Interviewer: The target is a toxin, or possibly one domain of it: MNSSFRITPRAASDLRDIAGYTLMTWGRKQRDDYLRELDKRFNWLAENPTRGKPREDIREGYRSYSQGSHVIFYLVRDTCIDIIGVLHQRMDVLSYFDESDQ

The starting binder is a nanobody: QVQLQESGGGLVQPGGSLRLSCAASGFTFHFAFMYWVRQAPEKGLEWVSTIFQNGDTTYYKDSVKGRFTVSRDNAKNTLYLQMNSLKPEDAAQYYCAAGFSKSETEFDYRGQGTQVTVSS

Structure prediction before any mutation:
């Protein structure tokens, strides 16, 4: 199956914040390396969509996968996955999704 | 290493069309905001267009709205600019640029550019 991912507006905002924080804290090389590892994981999840942990405690169909200091949240679609959040592992997951913008 | 390679520039008459392409490699293209910027001789760098990561949100400088269309193909790591109804004031070196945070004046990467010349 030819698998891909899409990035929701909320997840795009998370990635912007991660890029900004990692640049300010560790510099350009570390930021680029970290984003590269996230991209590799997104592609791997698209090819292996059932490898993430079911998160129906949050909402039906949600899955998660830990990567570095973050947890990737996604939904499986017919031909792709939607990356719906990339949260720091210490964040309150239920509050994040309960603020209820998709 | 990071590369942004523009192509598709050339000489066109006023009212004509060109399509620019930018092939990207060496960075996480799908995570990046992509931009078109341009520079006429002895002028500063001028922002032209921005496109968000999925390609569904776009912005344009007022003077090119309705004439230029930015798009991206994330499977091919390629950014495009369709330029219609070209005017002499559009003549410039056009650059593809990328960044991981929204900015119209600071980019993480920029290409070498492709020349657009508009003359009769």
């Amino acid at each position: 199956m030819n698998s891909s991912f899409r990035i929701t507006p909320r997840a795009a905002s998370d990635l912007r914040d991660i890029a900004g924080y990692t640049l300010m804290t560790w510099g350009r090389k570390q930021r680029d390396d970290y984003l590269r590892e996230l991209d590799k994981r997104f592609n791997w999840l698209a090819e292996n969509p059932t490898r993430g942990k079911p998160r129906e405690d949050i909402r039906e169909g949600y899955r998660s996968y830990s990567q570095g200091s973050h947890v990737i949240f996604y939904l499986v679609r017919d031909t792709c996955i939607d990356i719906i959040g990339v949260l720091h592992q210490r964040m309150d997951v239920l509050s994040y999704f309960d603020e209820s913008d998709q | 290493q990071v590369q942004l390679q523009e192509s598709g520039g050339g000489l066109v008459q006023p009212g004509g069309s060109l399509r620019l392409s930018c092939a990207a490699s060496g960075f996480t293209f799908h995570f990046a905001f992509m931009y078109w910027v341009r520079q006429a001789p002895e002028k500063g760098l001028e922002w032209v267009s921005t496109i968000f990561q999925n390609g569904d949100t776009t912005y344009y400088k007022d003077s090119v709205k309705g004439r230029f269309t930015v798009s991206r193909d994330n499977a091919k790591n390629t950014l495009y600019l369709q330029m219609n109804s070209l005017k002499p004031e559009d003549a410039a070196q056009y650059y593809c640029a990328a960044g991981f945070s929204k900015s119209e004046t600071e980019f993480d990467y920029r290409g070498q550019g492709t020349q657009v010349t508009v003359s009769s």

Where is the site?

Designer: It spans the target's strand residues Phe5, Arg6 and Ile7 and a helical surface mixing nonpolar residues, such as Leu35 and Phe42, with charged ones. Numbering is sequential along each chain, not by an antibody scheme. Every structure and outcome here is computed, not measured.

Interviewer: Where does F31L, in CDR1, stand relative to the start?

Designer: Far ahead in predicted binding, and it becomes the baseline. The start has no reliable placement on the target, whereas Leu31 settles against the target's Phe5, Leu35, Asp39 and Phe42. Leucine probably fits this largely hydrophobic patch better than a bulky ring.

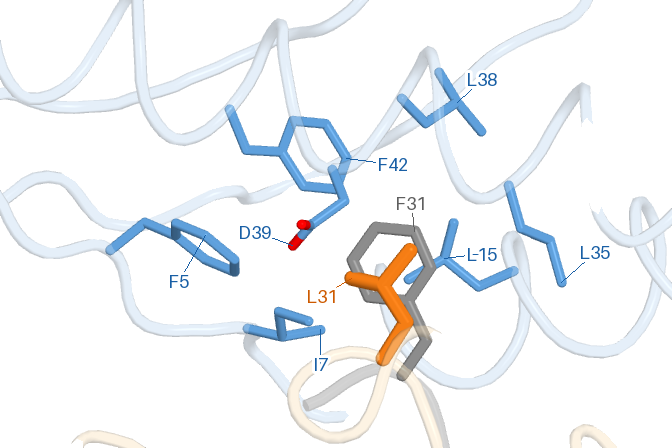
F31L near target Phe5, Leu35 and Phe42, with the old side chain gray, the new one orange and target residues blue. Here and below, any dashes link polar atoms that lie close in one sampled model; the text counts only contacts that most of the models share.

Interviewer: Should L31S bind worse than the baseline?

Designer: Yes, far worse, by prediction. The model no longer places the binder confidently. Small, polar serine presumably cannot replace leucine's packing.

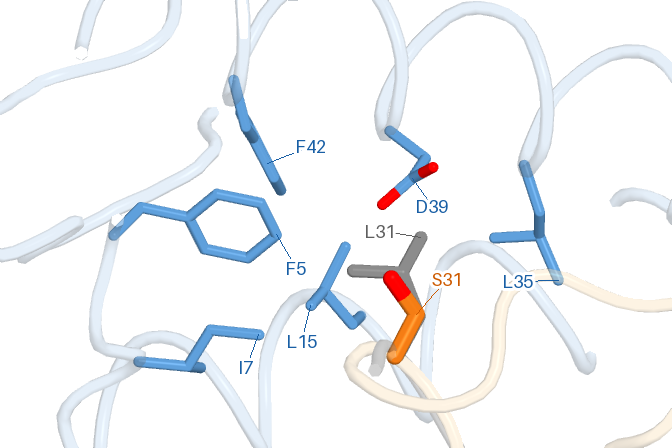
L31S overlaid on the baseline pose, near target Phe5, Leu35 and Phe42.

Interviewer: Would L31F/Q53S bind less well?

Designer: Yes, much less well in the model, with an uncertain pose. It restores the starting ring and shortens CDR2's Gln53, which rests on the target's Ile7. The effect of Q53S is not isolated.

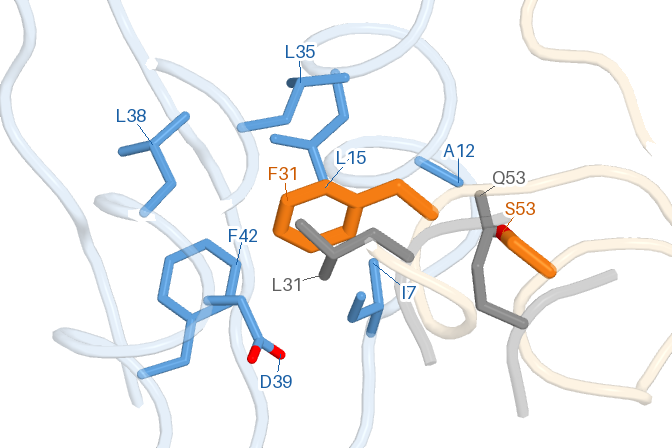
L31F/Q53S beside target Ile7, Leu35 and Phe42.

Interviewer: Where does L31K stand?

Designer: Far behind in predicted binding, without a dependable pose. Despite the target's Asp39 nearby, burying a charge in leucine's mostly nonpolar surroundings is probably costly.

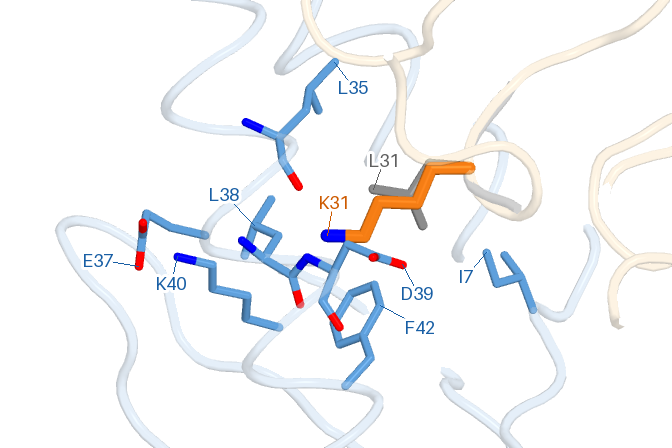
L31K overlaid on the baseline pose, near target Leu35, Asp39 and Phe42.

Interviewer: Should N54Q/D108I bind worse?

Designer: Yes, it is predicted far worse, with no clear placement. In the baseline, CDR2's Asn54 touches target Arg6 and Ile7 and hydrogen-bonds to the latter's backbone, while CDR3's Asp108 forms salt bridges with target Arg28 and Arg31. Either the longer amide or the lost charge could be responsible.

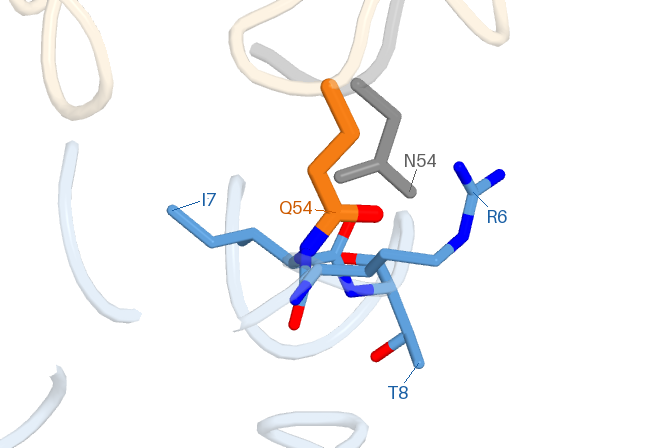
N54Q overlaid on the baseline pose, near target Arg6, Ile7 and Thr8.

Interviewer: Would N54W bind less well?

Designer: Yes, predicted binding falls sharply and the pose becomes doubtful. Tryptophan is probably too bulky to reproduce asparagine's hydrogen bond to the target strand.

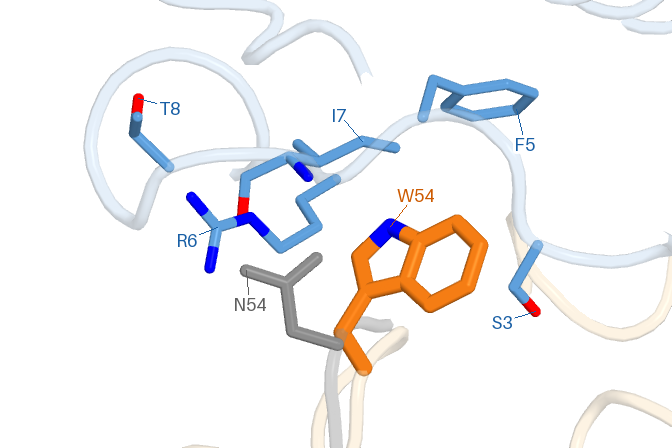
N54W beside target Phe5, Arg6 and Ile7.

Interviewer: How does L31A compare with the baseline?

Designer: Far behind, by prediction, and not reliably docked. Alanine is nonpolar but short, suggesting that this position needs reach as well as hydrophobicity.

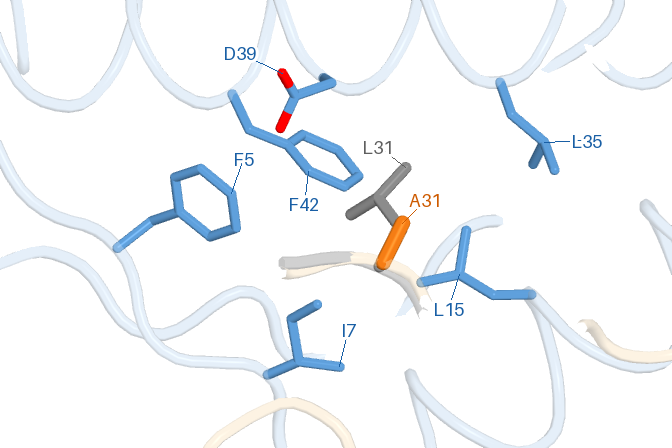
L31A overlaid on the baseline pose, near target Phe5, Leu35 and Phe42.

Interviewer: Should K102S, in CDR3, bind worse?

Designer: No, it is predicted about the same, so the baseline stays. Lys102 lies against target Arg16, which serine only grazes. Elsewhere, binder Phe33 and Phe52 gain contact with target Ala12, and binder Asn54 trades its earlier contacts for a backbone hydrogen bond to target Arg6. Gains and losses may cancel.

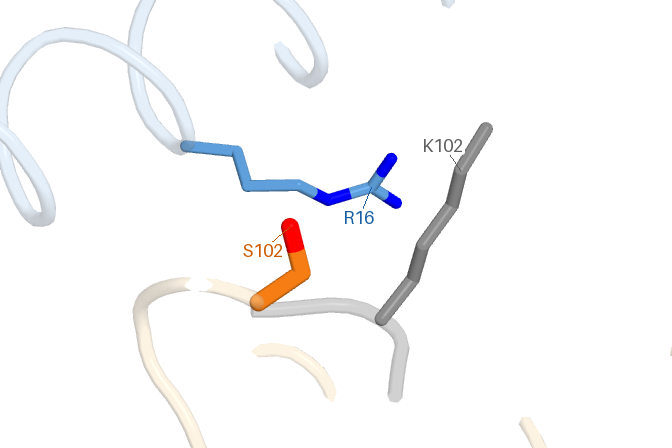
K102S near target Arg16, with the old binder overlaid on the new pose.

Interviewer: Would S101R bind less well?

Designer: Yes, much less well in the model. Both side chains only brush target Arg16, but binder Asp108 loses its backbone hydrogen bond to target Arg28. Repulsion between arginines may contribute, though the local contacts explain little.

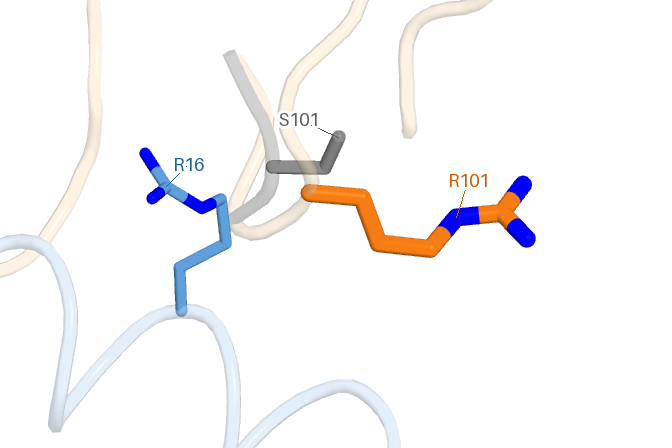
S101R beside target Arg16.

Interviewer: Where does Y109L stand?

Designer: Far behind in predicted binding, with no trustworthy pose. CDR3's Tyr109 hydrogen-bonds to target Asp32, which leucine's side chain cannot do.

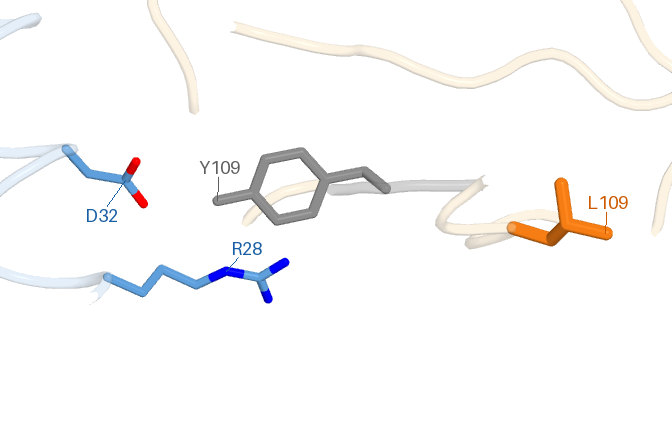
Y109L overlaid on the baseline pose, near target Arg28 and Asp32.

Interviewer: Should D108N bind worse?

Designer: Yes, far worse, by prediction, and its placement is uncertain. Asparagine keeps roughly aspartate's shape without the charge, which suggests that the salt bridges to target Arg28 and Arg31 matter.

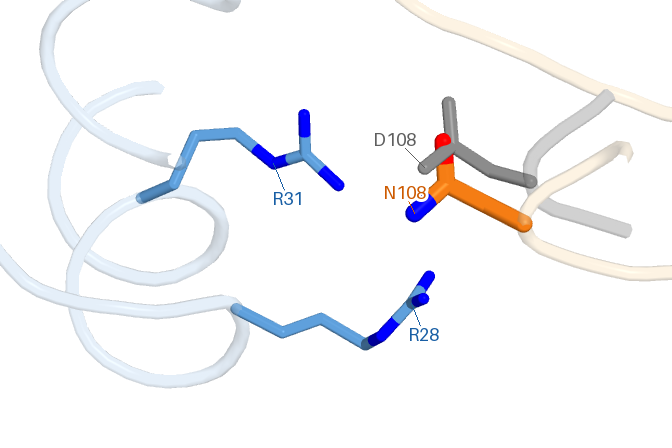
D108N beside target Arg28 and Arg31.

Interviewer: Would K102E/E104G bind less well?

Designer: No, it is predicted to bind better, and both mutations join F31L in the baseline. Glu102 keeps lysine's contact with target Arg16 and adds a salt bridge, while binder Phe33 gains contact with target Ala12. Binder position 104 has no persistent target contact before or after. Pairing opposite charges is a plausible explanation, but neither mutation is isolated.

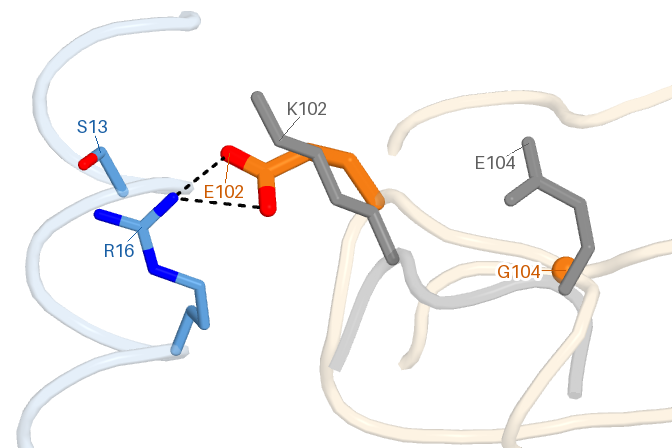
K102E/E104G with target Ser13 and Arg16.

Interviewer: Where does F100Q stand against this baseline?

Designer: Far behind in the prediction, with no settled pose. CDR3's Phe100 lies against target Ala19, Arg31 and Leu35, and polar glutamine probably substitutes poorly for its broad nonpolar face.

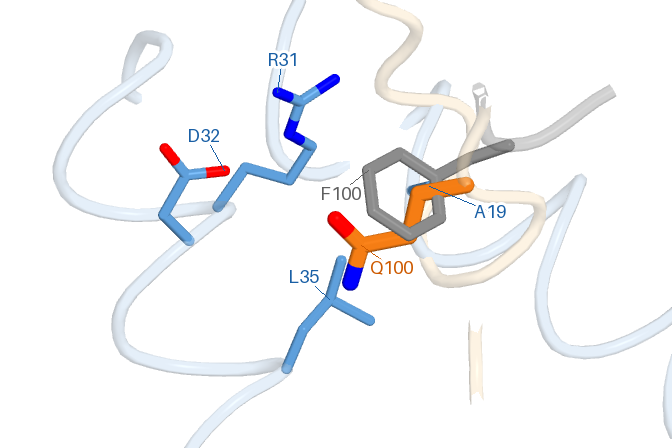
F100Q overlaid on the baseline pose, near target Ala19, Arg31 and Leu35.

Interviewer: Should H30S/L31F bind worse?

Designer: Yes, this mutant is predicted far worse. Ser30 still touches target Phe5 but lacks His30's hydrogen bond to its backbone, and binder Phe33 loses target Ala12. Phe31 keeps leucine's partners and also reaches target Ile7, Leu15 and Leu38. Wider contact need not mean better fit: crowding, the lost hydrogen bond or both could be at fault.

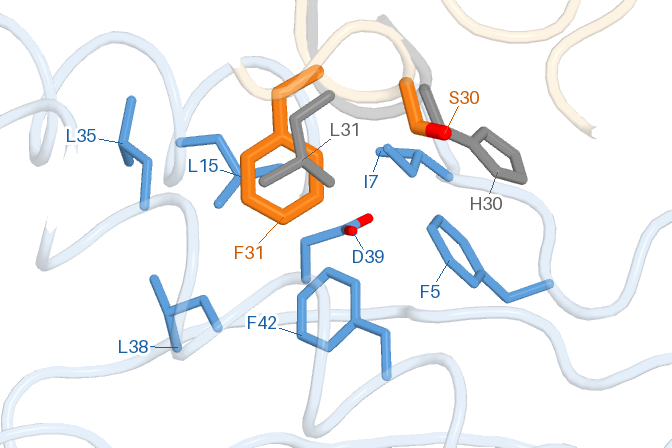
H30S/L31F beside target Phe5, Ile7, Leu15 and Leu38.

Interviewer: Would F100E bind less well?

Designer: Yes, much less well by prediction, with unreliable docking. Glutamate might seem a partner for target Arg31, but the ring's packing apparently matters more.

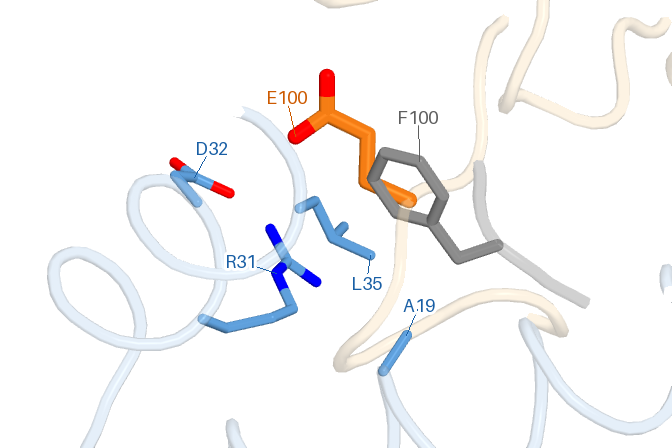
F100E overlaid on the baseline pose, near target Ala19, Arg31 and Leu35.

Interviewer: How does D56K, in CDR2, compare?

Designer: Far behind in predicted binding, with the pose in doubt. Asp56 forms a salt bridge with target Arg6, and lysine likely turns that attraction into repulsion.

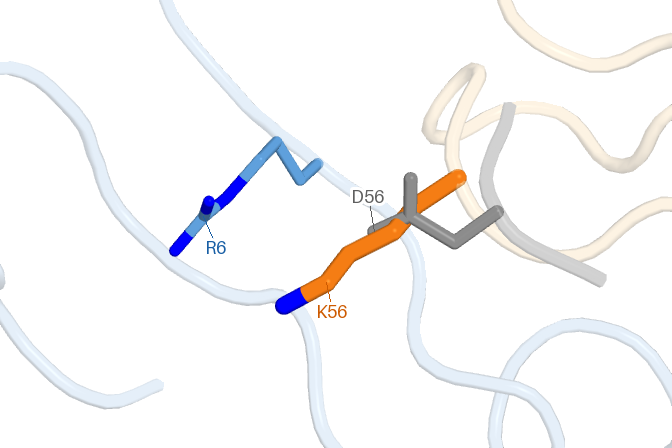
D56K beside target Arg6.

Interviewer: Should D108G bind worse?

Designer: Yes, far worse in the model, which finds no convincing placement. In this baseline Asp108 pairs with target Arg31, and glycine has no side chain to offer it.

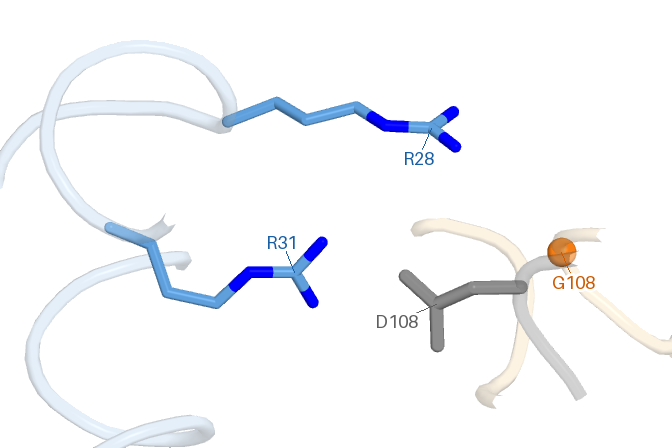
D108G overlaid on the baseline pose, near target Arg28 and Arg31.

Interviewer: Would D108W bind less well?

Designer: Yes, predicted binding drops steeply, again without a clear pose. Tryptophan can stack against arginine, but that apparently cannot replace the salt bridge.

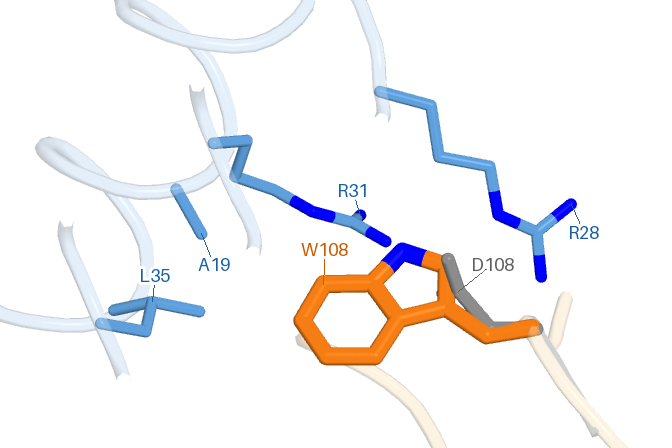
D108W beside target Ala19, Arg28, Arg31 and Leu35.

Interviewer: Where does F100W stand?

Designer: Ahead in predicted binding, so it is carried forward. Trp100 touches target Ala19, Arg31 and Leu35, just as phenylalanine does. Its larger ring system may cover them more fully, though the contacts alone do not explain the gain.

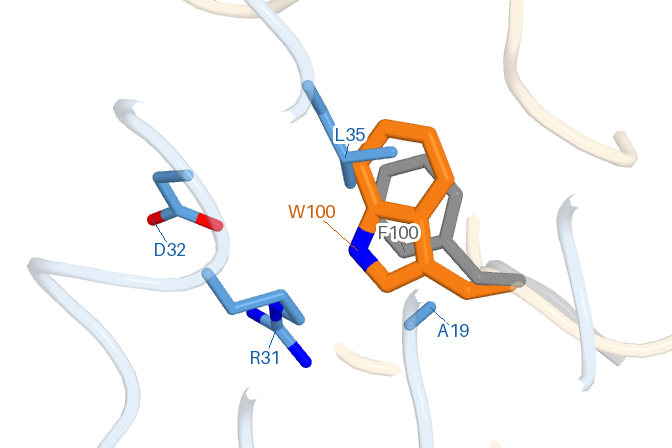
F100W beside target Ala19, Arg31 and Leu35.

Interviewer: Which design is best overall?

Designer: The F31L/F100W/K102E/E104G mutant, which has a confidently modelled interface and is predicted to bind far better than the start: QVQLQESGGGLVQPGGSLRLSCAASGFTFHLAFMYWVRQAPEKGLEWVSTIFQNGDTTYYKDSVKGRFTVSRDNAKNTLYLQMNSLKPEDAAQYYCAAGWSESGTEFDYRGQGTQVTVSS

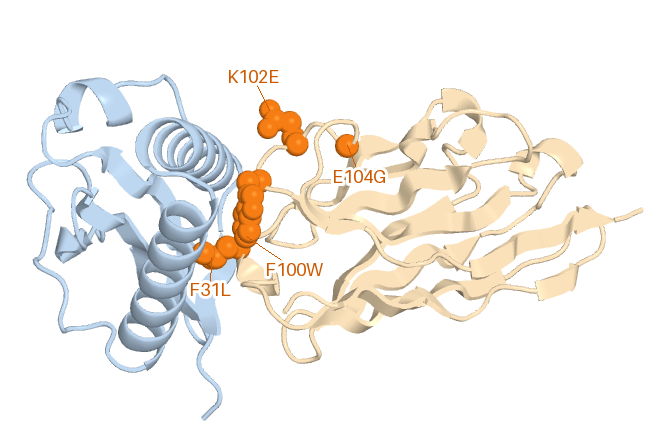
The final complex, with the target pale blue, the binder pale orange and side chains that differ from the start as orange spheres.

Interviewer: What does this target want from a binder?

Designer: The predictions favor well-fitted hydrophobic anchors, supported by acids facing the target's arginines. The binder's anchors are leucine at 31 and an aromatic at 100, preferably tryptophan. Its Asp56 pairs with target Arg6, and its Asp108 with target Arg28 and Arg31. Its Glu102 pairs with target Arg16, though that benefit appears only in combination with E104G.

They also favor keeping binder Tyr109 for its hydrogen bond to target Asp32 and, less certainly, binder His30 for its bond to the target strand. Binder Asn54 is best retained too, although it is not among the final contacts. The changes they argue against are small, charged or phenylalanine side chains at binder position 31, tryptophan at 54, glutamine or glutamate at 100, positive charge at 56 or 101, and loss of the acid at 108.